Designing a small binder against NAD(+) diphosphatase from Corynebacterium argentoratense

This site poses a problem of mixed chemistry. A cluster of acidic side chains lies beside a patch of aromatic and small nonpolar residues, with polar loops around the edge. A binder has to accommodate both, and any charge it buries must be repaid for the water it gives up.

The target sequence, which may be one domain of the enzyme, is: MDADPQETYPRIDPAIIVAVRNKDTLLMARNAQRPGFFSLIAGYVSVEETIEDTVARELMEETGLRCHNVQYWGSQPWRNNTLMLGFFADSDGVVVGEPDGELEEIRWMTRHDIEALGKEQLPNPASIARRMINEWIHDQPRRP

The starting design, an 81-residue minibinder, is: QSNLERLYELLEEAIRTGRYRRAARRAARYLFRNVELSPRFKSILARMMRAQGDEELYRKIQRGEASHSDLVFFLNRLAQQ

Predicted structure:
Amino acid sequence: MDADPQETYPRIDPAIIVAVRNKDTLLMARNAQRPGFFSLIAGYVSVEETIEDTVARELMEETGLRCHNVQYWGSQPWRNNTLMLGFFADSDGVVVGEPDGELEEIRWMTRHDIEALGKEQLPNPASIARRMINEWIHDQPRRP
Amino acid sequence: QSNLERLYELLEEAIRTGRYRRAARRAARYLFRNVELSPRFKSILARMMRAQGDEELYRKIQRGEASHSDLVFFLNRLAQQ
């Protein structure tokens, strides 16, 4: 399809963000660019991927972990025409791949561990990341 | 060594070897995390666009007209190779 000069099709770039569970812990990740700050695994959906495939791919690339029971939770518009698509997933915690080295630290945190983090160590309260973390802490992940 | 310096090394190696998958993926994450992009990053992307024969996008980025989404799309395609 060739668009004429007057037609525009706004771009919305999907990205996933995933809260990964193992028993009574949640996977928290820290990037070296923000010392002490923990959040969830996230990244852009690529061409020819389902959003569920993106979840598994991003997790494997950044952490070497497999996941299962990938369940959509909710979404949030974000900067730069990004649509954040939030998921919960489970992992057995076994590293089977080679992490790509971008993350400084990966930790399986209990609710107590997360509650002990300072405000500046967690995502903004209004962010989808923080809302998903809080959902897990207080009342179990949102049911599909 | 900073994550940005490591990214530049990956991108330069990808240009030299023609193996783009990993470098393009890491560059897409840089776009995801950053509101403003360094001139050096944009210069490297332009070289990659030229190497891929994407003359239209090359022209757009050289003129400061490539949108964030244009760059995301380019990198995601390149990461499939």

All structures and outcomes here are computed, not measured, with each effect obtained by comparing predicted interfaces. Each mutant is made from the working design, meaning the best one so far, and judged against it.

Mutant 1. Here changing the binder's Arg29 to Val lowers predicted binding. Arg29, on helix 2, forms salt bridges with the target's Glu58, Glu61, Glu62, Asp100 and Glu102. With valine there is no reliable model of the complex, so its contacts cannot be described. A short, neutral side chain presumably leaves the acidic cluster without its central partner. Arg29 stays.

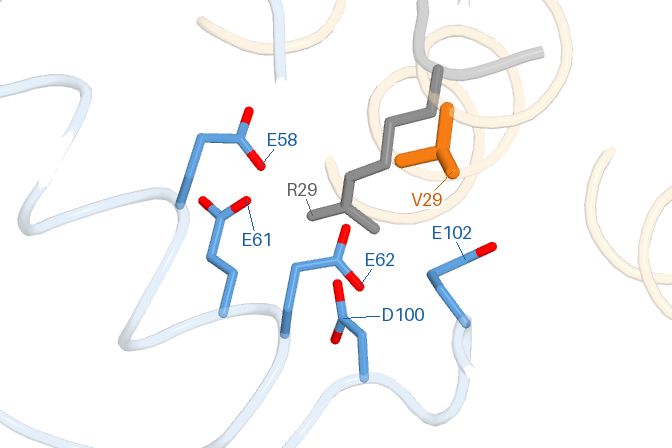
Arg29 to Val beside the target's Glu58, Glu61, Glu62, Asp100 and Glu102, with the old side chain gray, the new one orange and target residues blue. Only one of the repeated predictions is pictured each time, with dashes for its possible hydrogen bonds; the text goes by what most predictions agree on, which may be fewer bonds.

Mutant 2. Changing Arg33 to Asn leaves the binder's predicted affinity about the same. This helix 2 arginine pairs with the target's Glu62 and Glu102 and makes a backbone hydrogen bond to its Arg79, whereas asparagine only grazes Arg79 and Glu102. The salt bridges may be dispensable because Arg29 already serves those glutamates. The change is not kept.

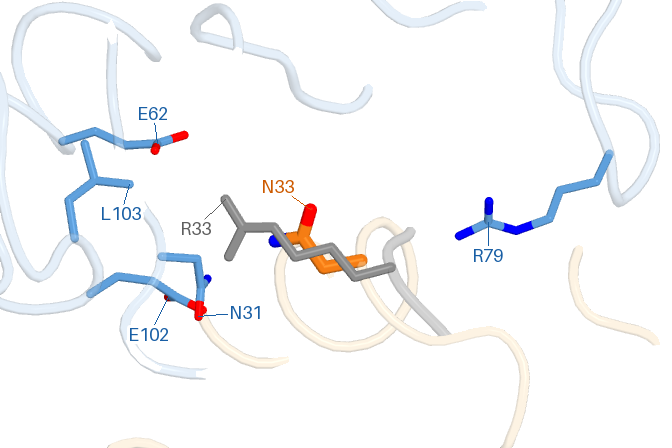
Arg33 to Asn, with the target's Asn31, Glu62, Arg79 and Glu102.

Mutant 3. With Asn3 changed to Val, the binder is expected to bind much as before. Asn3, on helix 1, brushes the target's Asn31, Ala32, Gln33 and Glu102, and valine makes similarly faint contact with Ala32 and Glu102. Both seem too short to engage these loops. The working design keeps Asn3.

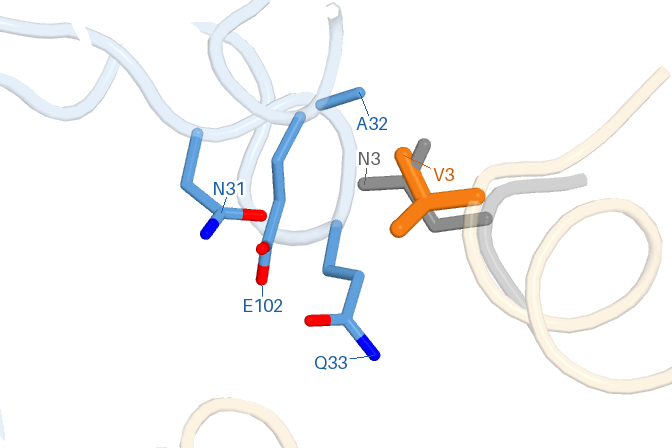
Asn3 to Val, with the target's Asn31, Ala32, Gln33 and Glu102.

Mutant 4. Changing Arg77 to Ile should, by the prediction, leave binding intact. Either side chain at this helix 5 position only skims the target's Val47, so the added hydrophobicity probably has little to bury against. The change is set aside.

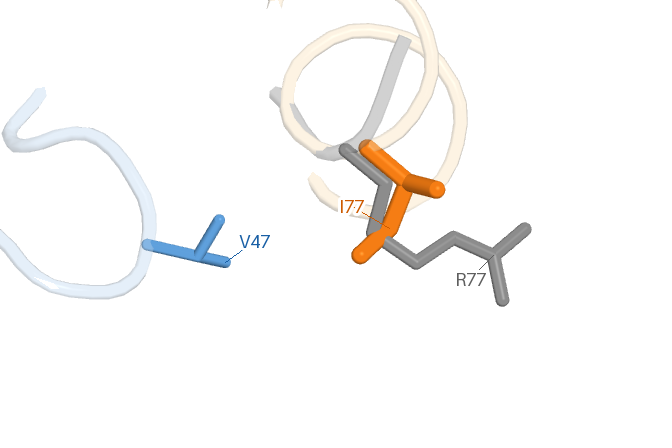
Arg77 to Ile near the target's Val47.

Mutant 5. Compared with the working design, the binder with Leu31 changed to His shows a large loss of predicted affinity. Leu31, on helix 2, has only marginal contact with the target's Tyr44, and the mutant yields no trustworthy binding pose. So little contact cannot explain the loss. Perhaps leucine supports the binder's own fold in a way that polar histidine cannot. Leu31 is retained.

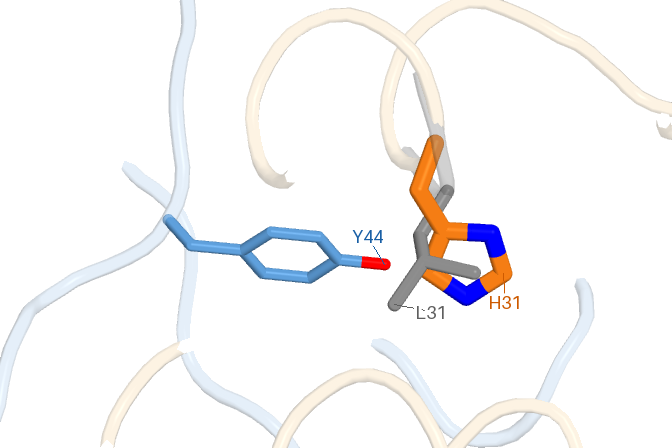
Leu31 to His near the target's Tyr44.

Mutant 6. Here changing Arg6 to Asn keeps predicted binding steady. Arg6, on helix 1, just reaches the target's Gly101, and asparagine has no consistent contact. There is apparently little to lose at this stage, and the working design is unchanged.

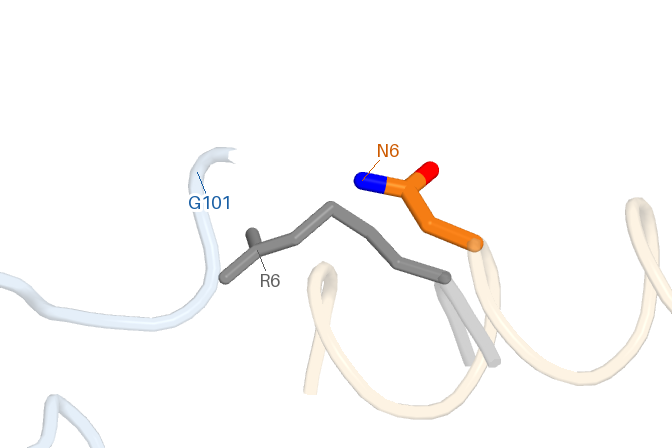
Arg6 to Asn near the target's Gly101.

Mutant 7. Changing Arg25 to Asn together with Asn76 to Tyr decreases predicted affinity. On helix 2, Arg25 lies against the target's Arg57, a like charge, and forms a salt bridge with its Glu61. Asparagine gives up both contacts. On helix 5, Tyr76 keeps the hydrogen bond to the target's Val45 backbone, loses one to Ser46, and packs along Tyr44 through Val47. The lost salt bridge is a plausible cause, but the two changes cannot be separated. Neither is kept.

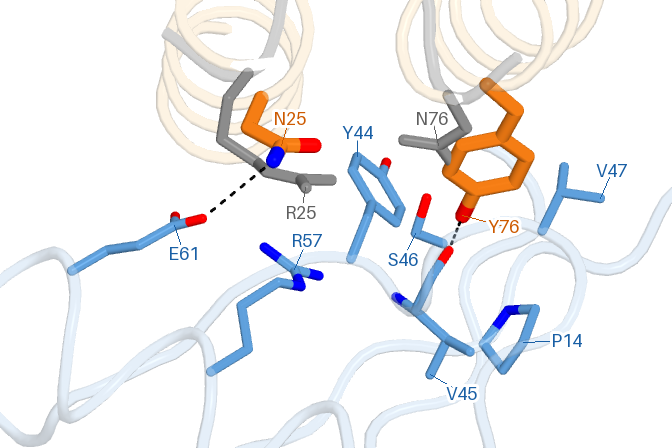
Arg25 to Asn and Asn76 to Tyr, with the target's Tyr44 through Val47, Arg57 and Glu61.

Mutant 8. With Asn3 changed to Tyr and Val35 to Glu, the binder is predicted to bind more readily. Tyrosine reaches much farther than asparagine, packing against the target's Gln33 and Glu102 and hydrogen bonding to Glu102. Glu35, in a binder loop, rests on the target's Arg79 as valine did. Their charges are complementary, though no salt bridge appears. Elsewhere, the binder's Asn34 gains a hydrogen bond to the target's Gln33, while Arg29 loses its bridge to Glu102 in this model. The credit belongs to the pair, and both changes enter the working design.

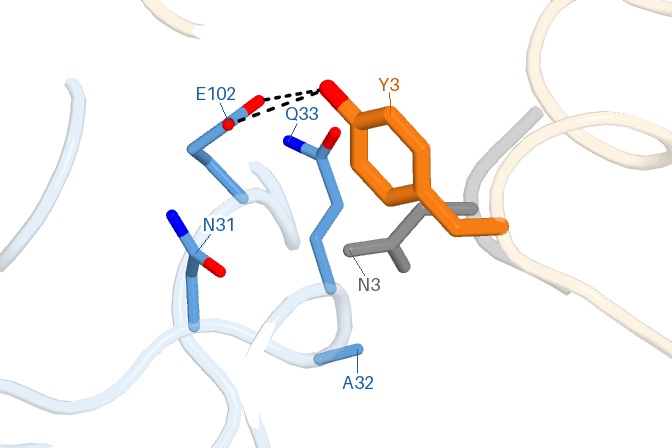
Asn3 to Tyr, with the target's Asn31, Ala32, Gln33 and Glu102.

Mutant 9. Changing Gln80 to Ala is expected to raise binding. Gln80, on helix 5, packs against the target's Val47, while alanine hardly reaches Ser46 or Val47. Reduced contact does not explain a gain, although alanine's preference for helices might contribute. Ala80 is carried forward.

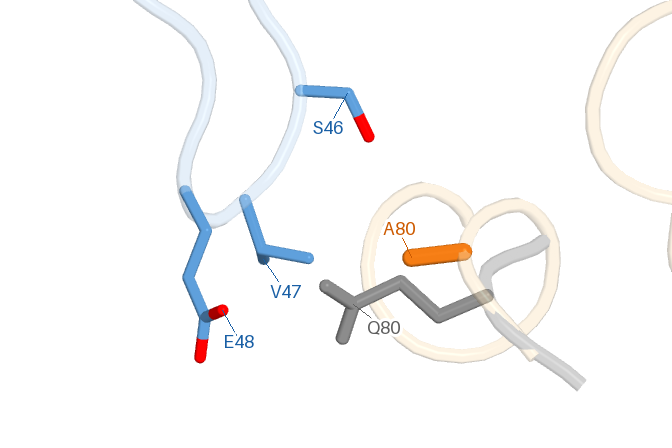
Gln80 to Ala, with the target's Ser46, Val47 and Glu48.

Mutant 10. Relative to the working design, the binder with Tyr3 changed to Glu shows a loss of predicted affinity. Glutamate still touches the target's Glu102, but the hydrogen bond to it and the packing on Gln33 are gone. Placing one carboxylate beside another probably adds a penalty. Tyr3 stays.

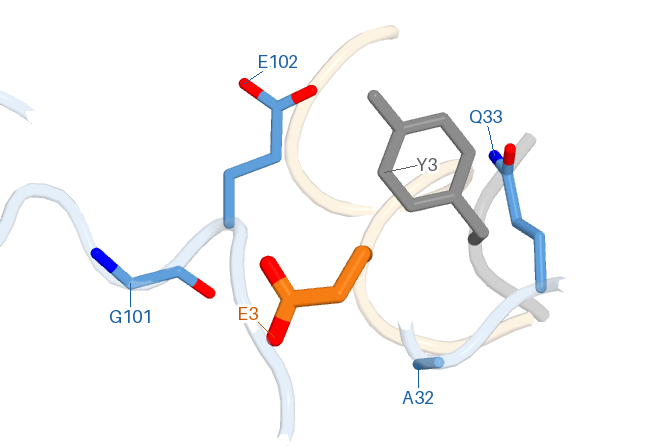
Tyr3 to Glu, with the target's Ala32, Gln33, Gly101 and Glu102.

Mutant 11. Here changing Ala28 to Val and Asn34 to Val leaves modelled binding about level. Position 28, on helix 2, only grazes the target's Tyr44 either way. In the binder's loop, Val34 gives up the hydrogen bond to the target's Gln33 and lies loosely by its Arg79 and Asn80. That bond may be worth little, unless the two changes offset each other. Neither is adopted.

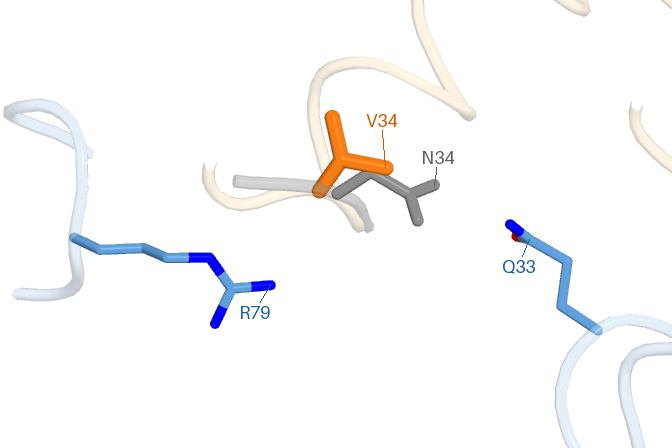
Asn34 to Val, with the target's Gln33 and Arg79.

Mutant 12. Changing Tyr3 to Leu along with Arg29 to Tyr sharply decreases predicted affinity. Leu3 packs against the target's Ala32 and Glu102 but has no hydroxyl to hydrogen bond with. Tyr29 still lies against the target's Glu62 and Glu102, yet all the salt bridges from this position vanish, as does the bridge from the binder's Arg33 to Glu102. Covering acids with a neutral ring is likely to be costly. Both changes are dropped.

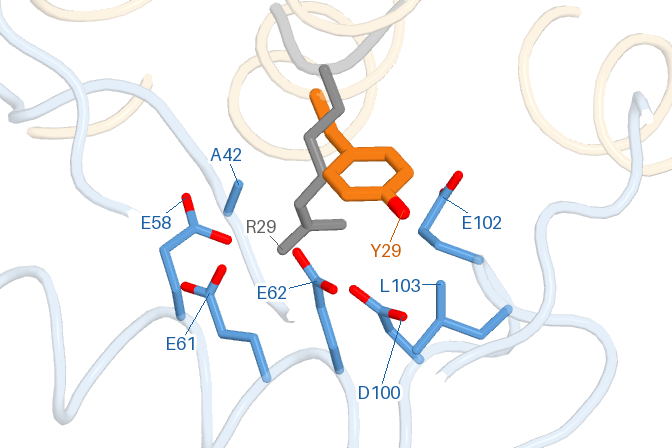
Arg29 to Tyr among the target's Glu58, Glu61, Glu62, Asp100 and Glu102.

Mutant 13. With only Tyr3 changed to Leu, the binder is predicted to bind less readily. Leucine keeps contact with the target's Glu102 but loses the hydrogen bond and the packing on Gln33, which suggests that hydrophobic bulk alone is insufficient. The loss is smaller than in mutant 12, implicating Arg29 to Tyr in the extra damage there. Tyr3 remains.

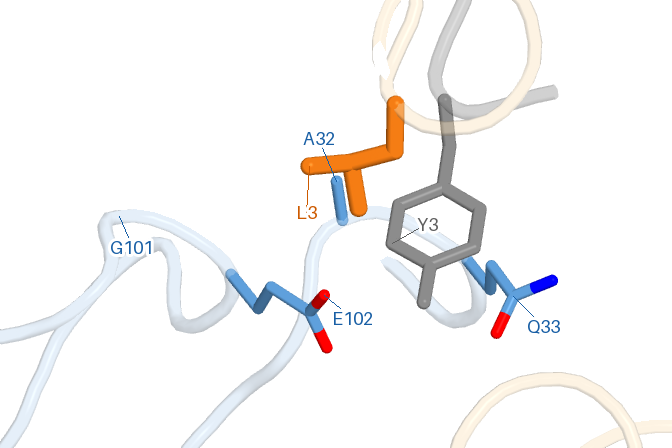
Tyr3 to Leu, with the target's Ala32, Gln33, Gly101 and Glu102.

Mutant 14. Changing Phe32 to Leu is predicted to raise binding. Phe32, on helix 2, packs against the target's Ala15, Ala42, Tyr44 and Met84, with a backbone hydrogen bond to its Arg79. Leucine loses the Met84 and Arg79 contacts, keeps the others and adds Gly43. The binder's Tyr3 also gains packing on the target's Asn31, and its Arg26 a hydrogen bond to the Gly101 backbone. A smaller, branched side chain may let the helix settle more closely. Leu32 joins the working design.

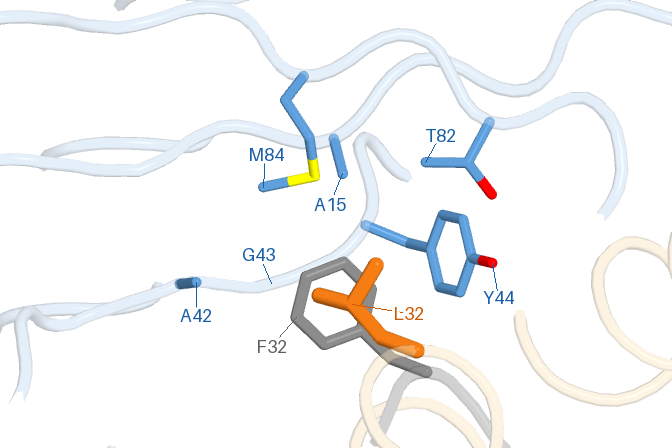
Phe32 to Leu, with the target's Ala15, Ala42, Gly43, Tyr44 and Met84.

Mutant 15. Against the working design, the binder with Asn76 changed to Asp shows essentially no change in predicted affinity. Asparagine hydrogen bonds to the target's Val45 backbone and packs on Ser46. Aspartate instead bonds to Ser46 and the Val47 backbone, while the binder's Arg22 loses its bond to the target's Asp100 backbone. This looks like an even exchange, and Asn76 stays.

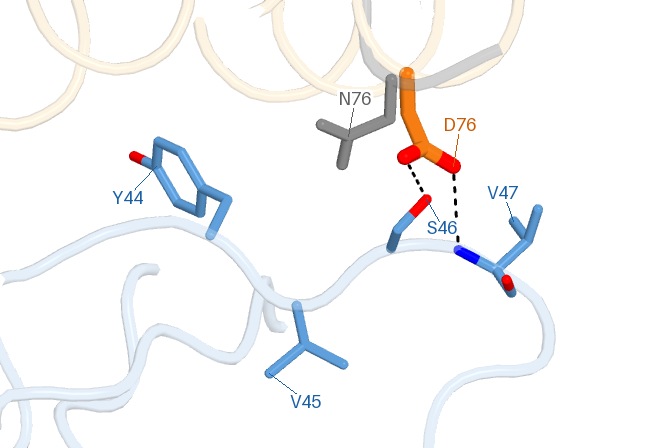
Asn76 to Asp, with the target's Tyr44, Val45, Ser46 and Val47.

Mutant 16. Here changing Phe73 to Leu and Ala80 to Ile, both on helix 5, holds predicted binding roughly steady. Position 73 remains on the fringe of the target's Arg11, with leucine also brushing Val47. Ile80 packs against the target's Val47, which alanine scarcely reaches, but the pair brings no net benefit. Neither change is kept.

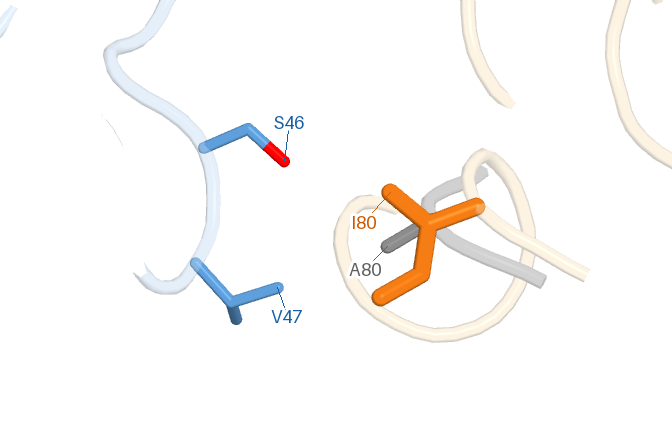
Ala80 to Ile, with the target's Ser46 and Val47.

The best design overall is mutant 14, which carries Asn3 to Tyr, Phe32 to Leu, Val35 to Glu and Gln80 to Ala. It is predicted to bind far better than the starting design, and its interface is modelled with confidence.

Its sequence is: QSYLERLYELLEEAIRTGRYRRAARRAARYLLRNEELSPRFKSILARMMRAQGDEELYRKIQRGEASHSDLVFFLNRLAAQ

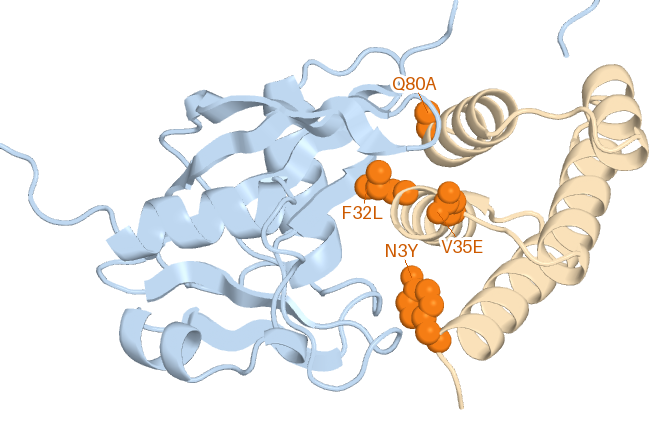
The final complex, with the target pale blue, the binder pale orange and side chains that differ from the start as orange spheres.

The predictions favor a binder that meets the target's acidic cluster with arginine at position 29, flanked by Arg25 on the target's Glu61 and Arg26 on its Glu102. They favor tyrosine at binder position 3, where it both packs against the target's Asn31 to Gln33 loop and hydrogen bonds to Glu102. For the target's nonpolar patch around Ala15, Ala42 and Tyr44, they prefer leucine at binder position 32 over phenylalanine, with Leu31 preserved beside it.

Along helix 5, the binder's His68, Ser69 and Val72 contact the target's Tyr44 and Asp13, though none is tested by a change. Position 76 accepts asparagine or aspartate, and position 80 does better with alanine than glutamine. Glu35 lies against the target's Arg79, but its separate contribution is unknown.

The predictions argue against valine or tyrosine at binder position 29, histidine at 31, and glutamate or leucine in place of Tyr3. They also offer little reward for extra hydrophobic surface at the rim near the target's Val47.